Designing a nanobody against a cupin domain protein

The target is an (S)-ureidoglycine aminohydrolase cupin domain-containing protein from Alphaproteobacteria.

Target sequence: MQRFQIVNSVAGLDLGATNPKPTSVSGNQREAAKALFQSNDKALNIGIWDCSPGRFTADRAESSETCYILSGRVTLHDSDGRAQDLGAGDMMTLPKGWRGEWTIHEQTRKIYILHEDTDQSPMIMPLAARTDGSA

Starting nanobody, numbered sequentially along the chain: QVQLVETGGGLVQPGGSLKLSCAASGSSISDMDDGWYRQAPGKQRELVATMIRGRPRISEDSVKGRFTISRDNAKNTVYLQMNSLKPEDTAVYYCNAYRGNIGLFQYWGQGTQVTVSS

Predicted complex (target, then binder):
């Protein structure tokens, strides 16, 4: 029997020890993360992440990532040179295949939702709204 | 999933050399980014070297010119060649591999101890 699981006060959750962000290109960034949920097939992963100021490279080769910014401020940089600022209360999705960089302007915490969707056809819906989205 | 096992640590005298290996199993690491980290007693874990998009980089200034990271995709293994070892290189060395840019898909080894003393 499966039971619901609760994590209270995620904005203040202790994520444990920090580690150097390996893809950091400036700022000697440190990150921490805590997994909150993983589906049985391991394709869906949800957790909390922190990162210190700086800039790092990112590559969504294996999965999409949806992020909700709990605190802090970031700039996403597409490989095409486009940039978008995000702060607390903003949500974005980096689709599978997206590549780019993040600039972290101040200590930032986010909820992340990672999905490795490798074999599902979507429900049939018009996708016009998705064509206006950037990665 | 990927499992990582570090080998090659041990006790060595100052000026000596060691080559650490990080053997991956479960999946190929050829499409992943890799790193070597170390943690000395009483210190935070620090980044030593990375292999990002196939490009090696030595991240710790005190080891530039002495350490080299490399990868053999056919053996699914990442290496750290450590030359001219000094007592301050004493630490547990960890390898890391990951897909994407977030911590959940990071895979860590158990670590291998390197002790440099006379």
């Amino acid at each position: 029997m499966q039971r619901f699981q609760i994590v209270n006060s995620v904005a203040g959750l202790d994520l444990g020890a920090t580690n150097p962000k390996p893809t950091s290109v400036s700022g000697n960034q440190r990150e921490a993360a805590k997994a909150l949920f993983q589906s049985n097939d391991k394709a869906l992963n949800i957790g909390i992440w922190d990162c210190s100021p700086g800039r790092f490279t990112a590559d969504r080769a294996e999965s999409s990532e949806t992020c909700y910014i709990l605190s802090g401020r970031v700039t996403l940089h597409d490989s095409d040179g486009r940039a978008q600022d995000l702060g607390a209360g903003d949500m974005m999705t980096l689709p599978k295949g997206w590549r780019g960089e993040w600039t972290i302007h101040e200590q930032t915490r986010k909820i992340y939702i990672l999905h490795e969707d490798t074999d599902q056809s979507p429900m049939i819906m018009p996708l016009a709204a998705r064509t206006d989205g950037s990665a | 999933q990927v499992q990582l096992v570090e080998t090659g640590g041990g006790l060595v005298q100052p000026g000596g050399s060691l080559k650490l290996s990080c053997a991956a199993s479960g999946s190929s690491i050829s499409d992943m980014d890799d790193g070597w980290y170390r943690q000395a007693p009483g210190k935070q874990r620090e980044l030593v070297a990375t292999m990002i998009r196939g490009r090696p980089r030595i991240s710790e200034d005190s080891v530039k010119g002495r350490f080299t990271i490399s990868r053999d995709n056919a053996k699914n293994t990442v290496y750290l060649q450590m030359n001219s070892l000094k007592p301050e290189d004493t630490a547990v060395y960890y390898c890391n591999a990951y897909r994407g840019n977030i911590g959940l898909f990071q895979y860590w080894g158990q670590g291998t101890q390197v002790t440099v003393s006379s």

Every structure and outcome here is a computer prediction, and none comes from an assay.

Variant 1. We begin with I52Y in CDR2, where the binder's Ile52 rests against the target's Thr23. The binder bearing I52Y is predicted to underperform the parent sequence, our best design so far. It finds no reliable docking position, so we have no new contacts to read. Perhaps the larger ring is hard to accommodate in this parent, which we retain.

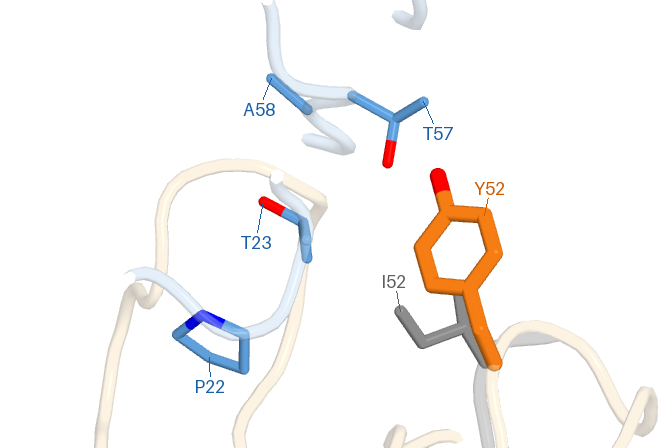
I52Y laid onto the earlier pose near target Pro22, Thr23, Thr57 and Ala58, with the old side chain gray, the new one orange and target residues blue. Here and below, any dashes link polar atoms that lie close in one sampled model; some don't hold up in repeat predictions, and the text doesn't count them.

Variant 2. Also in CDR2, R57I replaces an arginine that only grazes the target's Ser24 and Val25. R57I is a predicted loss for binding. The model again cannot place the binder with confidence, and such faint original contacts do not explain why. Arg57 stays.

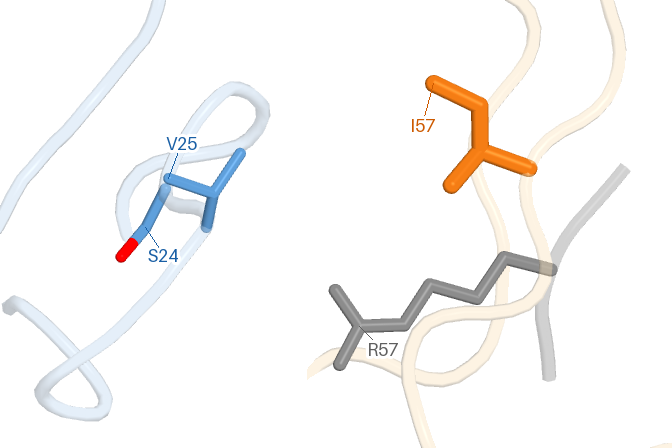
R57I beside target Ser24 and Val25.

Variant 3. We move to CDR3 with F105L, where the phenylalanine lies against the target's Asn45 and Leu114. At first look, F105L seems to help predicted binding. Leucine keeps both partners, while the binder's Ile102 loses touch with the target's Tyr112. A smaller, more flexible side chain may let the loop settle better, though the contacts alone do not account for the gain. This becomes the parent sequence.

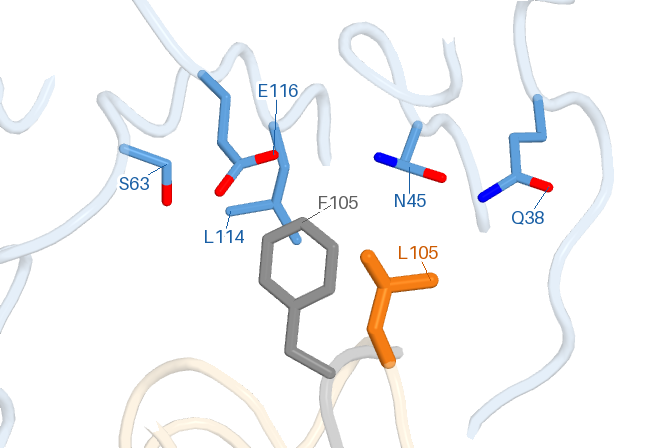
F105L among target Gln38, Asn45, Ser63, Leu114 and Glu116.

Variant 4. Next door, L104Y replaces a leucine nestled against the target's Trp49, Tyr112 and Leu114. Were the binder to take on L104Y, the expected result would be an improvement in binding. Tyrosine keeps all three contacts, reaches the target's Lys110, and hydrogen bonds to both Lys110 and Glu65. It probably suits this site because its ring meets the hydrophobic residues while its hydroxyl satisfies the charged ones. We carry it forward.

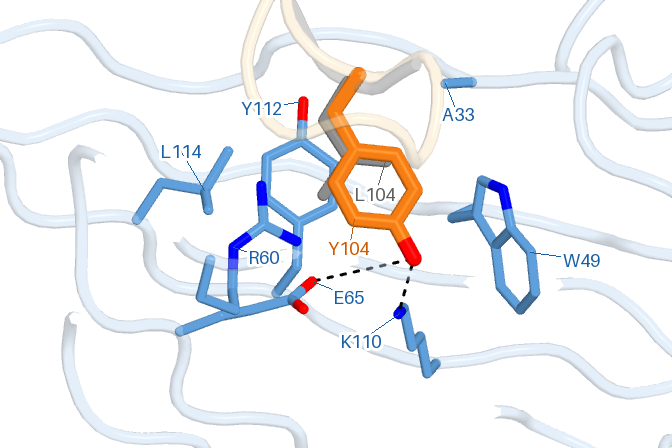
L104Y among target Ala33, Trp49, Arg60, Glu65, Lys110, Tyr112 and Leu114.

Variant 5. I102R puts a positive charge in CDR3, where Ile102 currently leans on the target's Arg60. The binder bearing I102R is predicted to perform much like the parent sequence. The pose shifts, and Arg102 meets the target's Asn45 and forms a salt bridge with Glu116. Elsewhere contacts are traded, with the binder's Tyr104 gaining target Ala33 but losing Leu114. The gains and losses may simply cancel, and we keep Ile102.

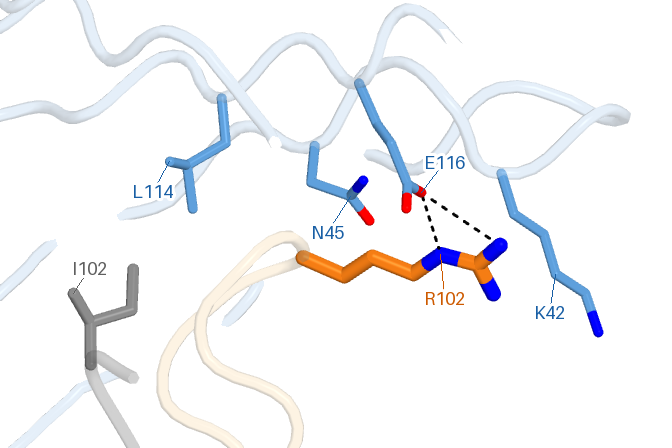
I102R near target Lys42, Asn45, Leu114 and Glu116, with the old binder laid onto the new pose.

Variant 6. Now we combine G100R and Y104F in CDR3. Gly100 just brushes the target's Asp59, while Tyr104 has its hydrophobic contacts and its hydrogen bonds to target Glu65 and Lys110. The pair is a computed loss for binding. Arg100 finds no stable partner, and Phe104 retains only the target's Tyr112. The missing hydroxyl is a plausible cause, but we cannot separate the two replacements, and neither is kept.

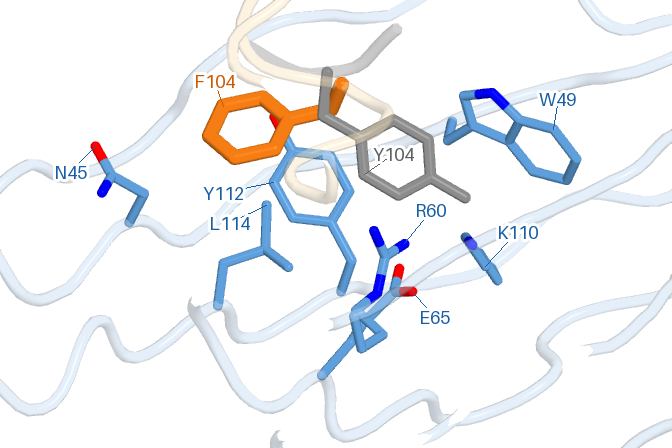
Y104F among target Asn45, Trp49, Arg60, Glu65, Lys110, Tyr112 and Leu114.

Variant 7. In CDR1, D31S removes a negative charge that sits close to another, the target's Glu62. In the model, D31S seems binding-neutral. The like-charge pairing disappears, but Ser31 makes no lasting contact of its own. That repulsion was presumably costing little, and the parent sequence stands.

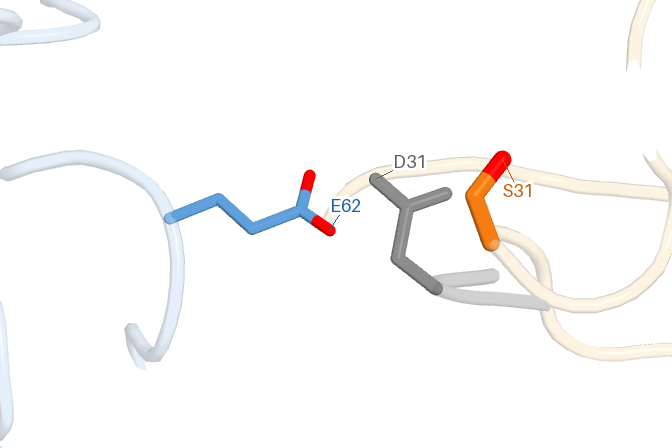
D31S near target Glu62.

Variant 8. Back in CDR3, we pair Y98W with G103D. Tyr98 sits against the target's Pro22, and Gly103 has no consistent partner. Were the binder to take on both, the predicted result would be a large improvement in binding. Trp98 stays on Pro22, and Asp103 forms a salt bridge with the target's Arg60. The pose shifts too: the binder's Asn101 gains hydrogen bonds to target Ser63 and Glu116, and Ile102 reaches target Asn45. The new charge pair may anchor the loop, and the broader ring may cover the proline better, but this variant cannot divide the credit. Both enter the parent sequence.

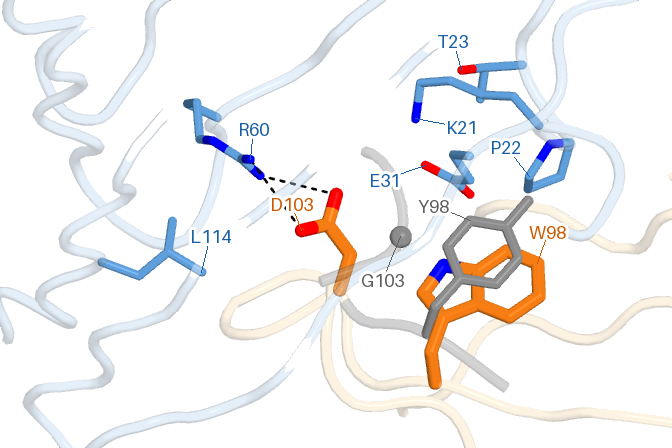
Y98W and G103D near target Lys21, Pro22, Thr23, Glu31, Arg60 and Leu114.

Variant 9. D103W exchanges the aspartate paired with the target's Arg60 for a bulky aromatic residue. The binder bearing D103W is predicted to fall far short of the parent sequence. Tryptophan still lies against Arg60, but the salt bridge is gone, as is a hydrogen bond from the binder's Tyr104 to that arginine. Contact alone apparently cannot stand in for the charge, so Asp103 stays.

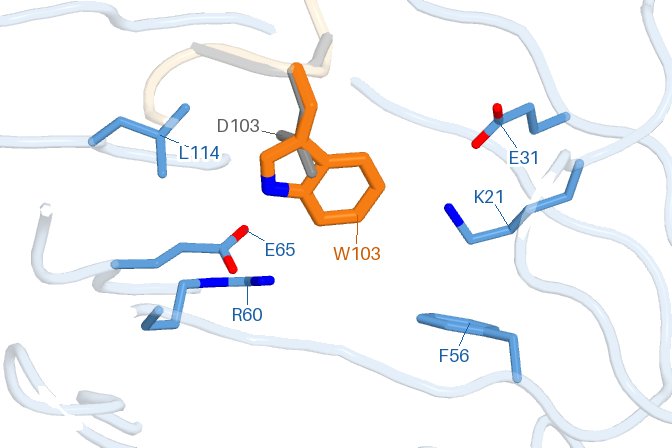
D103W among target Lys21, Glu31, Phe56, Arg60, Glu65 and Leu114.

Variant 10. We return to I52Y, in a parent where Ile52 only skims the target's Thr23. Here I52Y is predicted to be binding-neutral. Tyr52 makes fuller contact with Thr23, and the binder's Arg53 gains a hydrogen bond to the backbone of target Asp59, while Tyr104 loses its bond to target Arg60. The improved CDR3 may now hold the binder well enough to tolerate a replacement that was unfavorable earlier. With nothing gained overall, we keep Ile52.

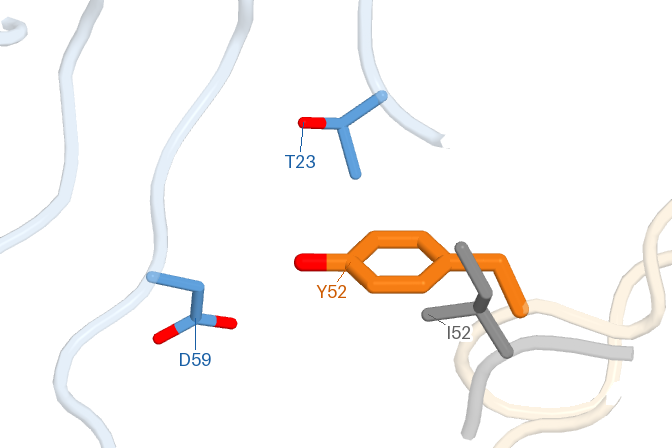
I52Y beside target Thr23 and Asp59.

Variant 11. G100R and I102R together add two positive charges to CDR3. Gly100 makes glancing contact with the target's Arg60, and Ile102 rests on its Asn45 and Leu114. The pair seems to leave predicted binding about where it was. Arg100 only grazes target Glu62 and Ser63, while Arg102 forms a salt bridge with Glu116 and hydrogen bonds to the backbone of Lys42. These additions may be offset by Ile102's lost contacts and by Tyr104 letting go of target Ala33 and Arg60. The parent sequence is unchanged.

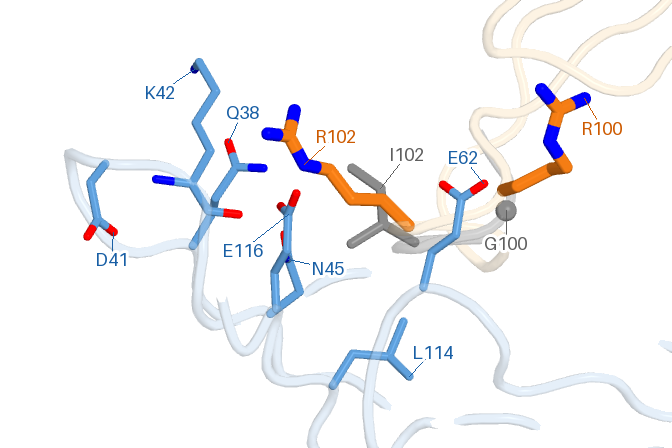
I102R and G100R near target Gln38, Asp41, Lys42, Asn45, Glu62, Leu114 and Glu116.

Variant 12. D103N swaps the salt bridge partner of the target's Arg60 for an amide of nearly the same shape. Were the binder to take on D103N, the computed result would be a large loss of binding. Asn103 turns to hydrogen bond with target Lys21 and Glu31 and touches Pro22, while the binder's Asn101 loses its hold on target Glu62, Ser63 and Glu116. Since size hardly changes, this is our clearest sign that the negative charge matters. We retain Asp103.

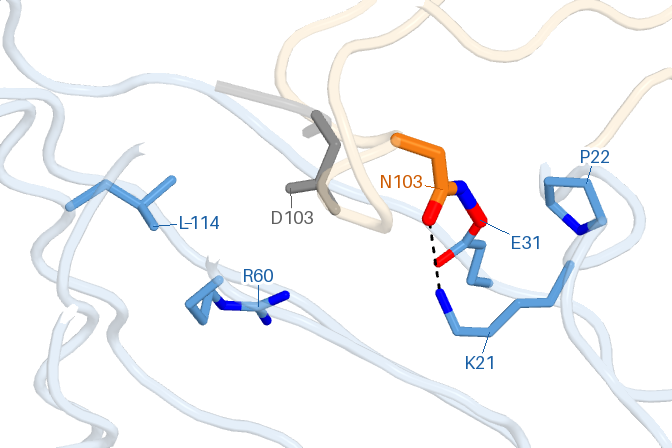
D103N among target Lys21, Pro22, Glu31, Arg60 and Leu114.

Variant 13. D103Y offers a ring with a hydroxyl in place of the carboxylate that pairs with the target's Arg60. The binder bearing D103Y is predicted to underperform the parent sequence by a wide margin. The pose shifts, and Tyr103 lands on target Trp49, Lys110 and Tyr112, the site Tyr104 occupies in the parent. The binder's Asn101 again loses its hydrogen bonds. Without the salt bridge the loop seems to slip out of place, so the aspartate remains.

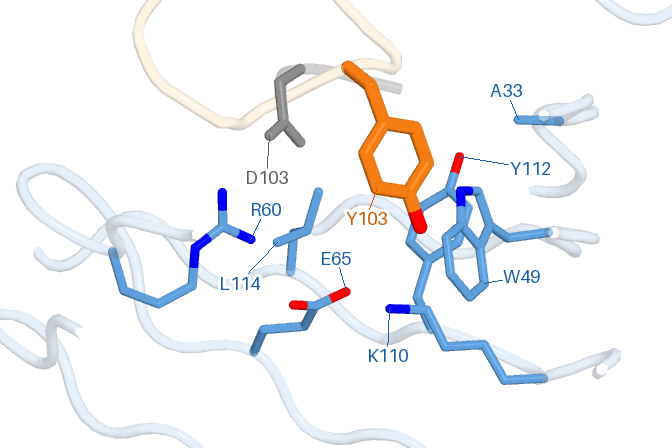
D103Y among target Ala33, Trp49, Arg60, Glu65, Lys110, Tyr112 and Leu114.

Variant 14. We apply G100R and Y104F to the current parent. Gly100 lies at the edge of the target's Arg60, and Tyr104 fills its site with hydrogen bonds to target Arg60, Glu65 and Lys110. The combination is a predicted loss for binding. Arg100 scarcely reaches target Asp59, and Phe104 keeps Trp49, Tyr112 and Leu114 but none of those bonds. The binder's Asn101 loses its hydrogen bonds too, although new salt bridges join binder Arg99 to target Glu116 and binder Asp103 to target Lys21. Because G100R is tolerated alongside I102R, suspicion falls on the missing hydroxyl, without proving the case. We keep neither replacement.

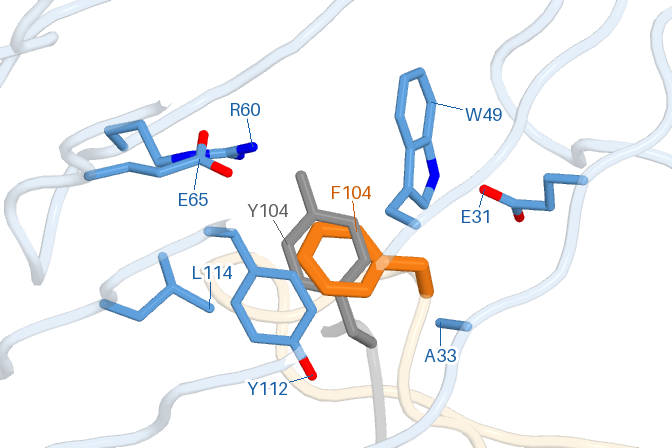
Y104F among target Glu31, Ala33, Trp49, Arg60, Glu65, Tyr112 and Leu114.

Variant 15. G100Y places a ring where glycine makes only passing contact with the target's Arg60. In the prediction, G100Y seems binding-neutral. Tyr100 settles against target Glu62, and the binder's Arg57 gains a hydrogen bond to the backbone of target Ser24, while Tyr104 loses its bond to target Arg60. Position 100 appears to have room for bulk but little use for it, and the glycine stays.

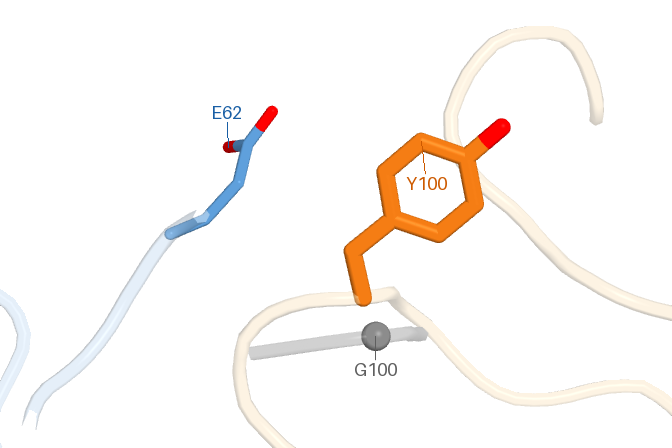
G100Y beside target Glu62.

The best design is therefore variant 8, carrying Y98W, G103D, L104Y and F105L. It is predicted to bind far better than the starting nanobody, with a confidently modelled interface.

Final sequence: QVQLVETGGGLVQPGGSLKLSCAASGSSISDMDDGWYRQAPGKQRELVATMIRGRPRISEDSVKGRFTISRDNAKNTVYLQMNSLKPEDTAVYYCNAWRGNIDYLQYWGQGTQVTVSS

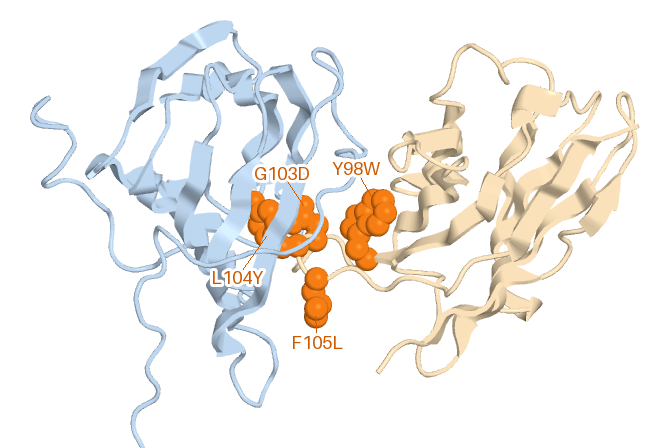
The final complex, with the target pale blue, the binder pale orange and the side chains that differ from the start as orange spheres.

So what does this target want from a binder? The predictions favor a CDR3 built around two neighbors. Position 103 needs a negative charge facing the target's Arg60. Position 104 favors tyrosine, with its ring against target Trp49, Tyr112 and Leu114 and its hydroxyl reaching Glu65 and Lys110.

Around them, the predictions favor leucine over phenylalanine at 105. The best design also has Asn101 bonded to target Ser63 and Glu116, and a ring at 98 on target Pro22, though tryptophan's own contribution is unresolved. Its framework residues Tyr37, Gln44, Arg45, Leu47 and Trp108, never varied here, meet the target's Asn19, Pro20, Pro22 and Arg30.

The predictions argue most strongly against uncharged residues at 103, and more tentatively against removing the hydroxyl at 104. In CDR2, isoleucine at 57 is disfavored in the one parent tested, and tyrosine at 52 is neutral at best. Serine at 31, bulk at 100 and arginine at 102 bring no expected benefit, even where they add a contact or remove a repulsion.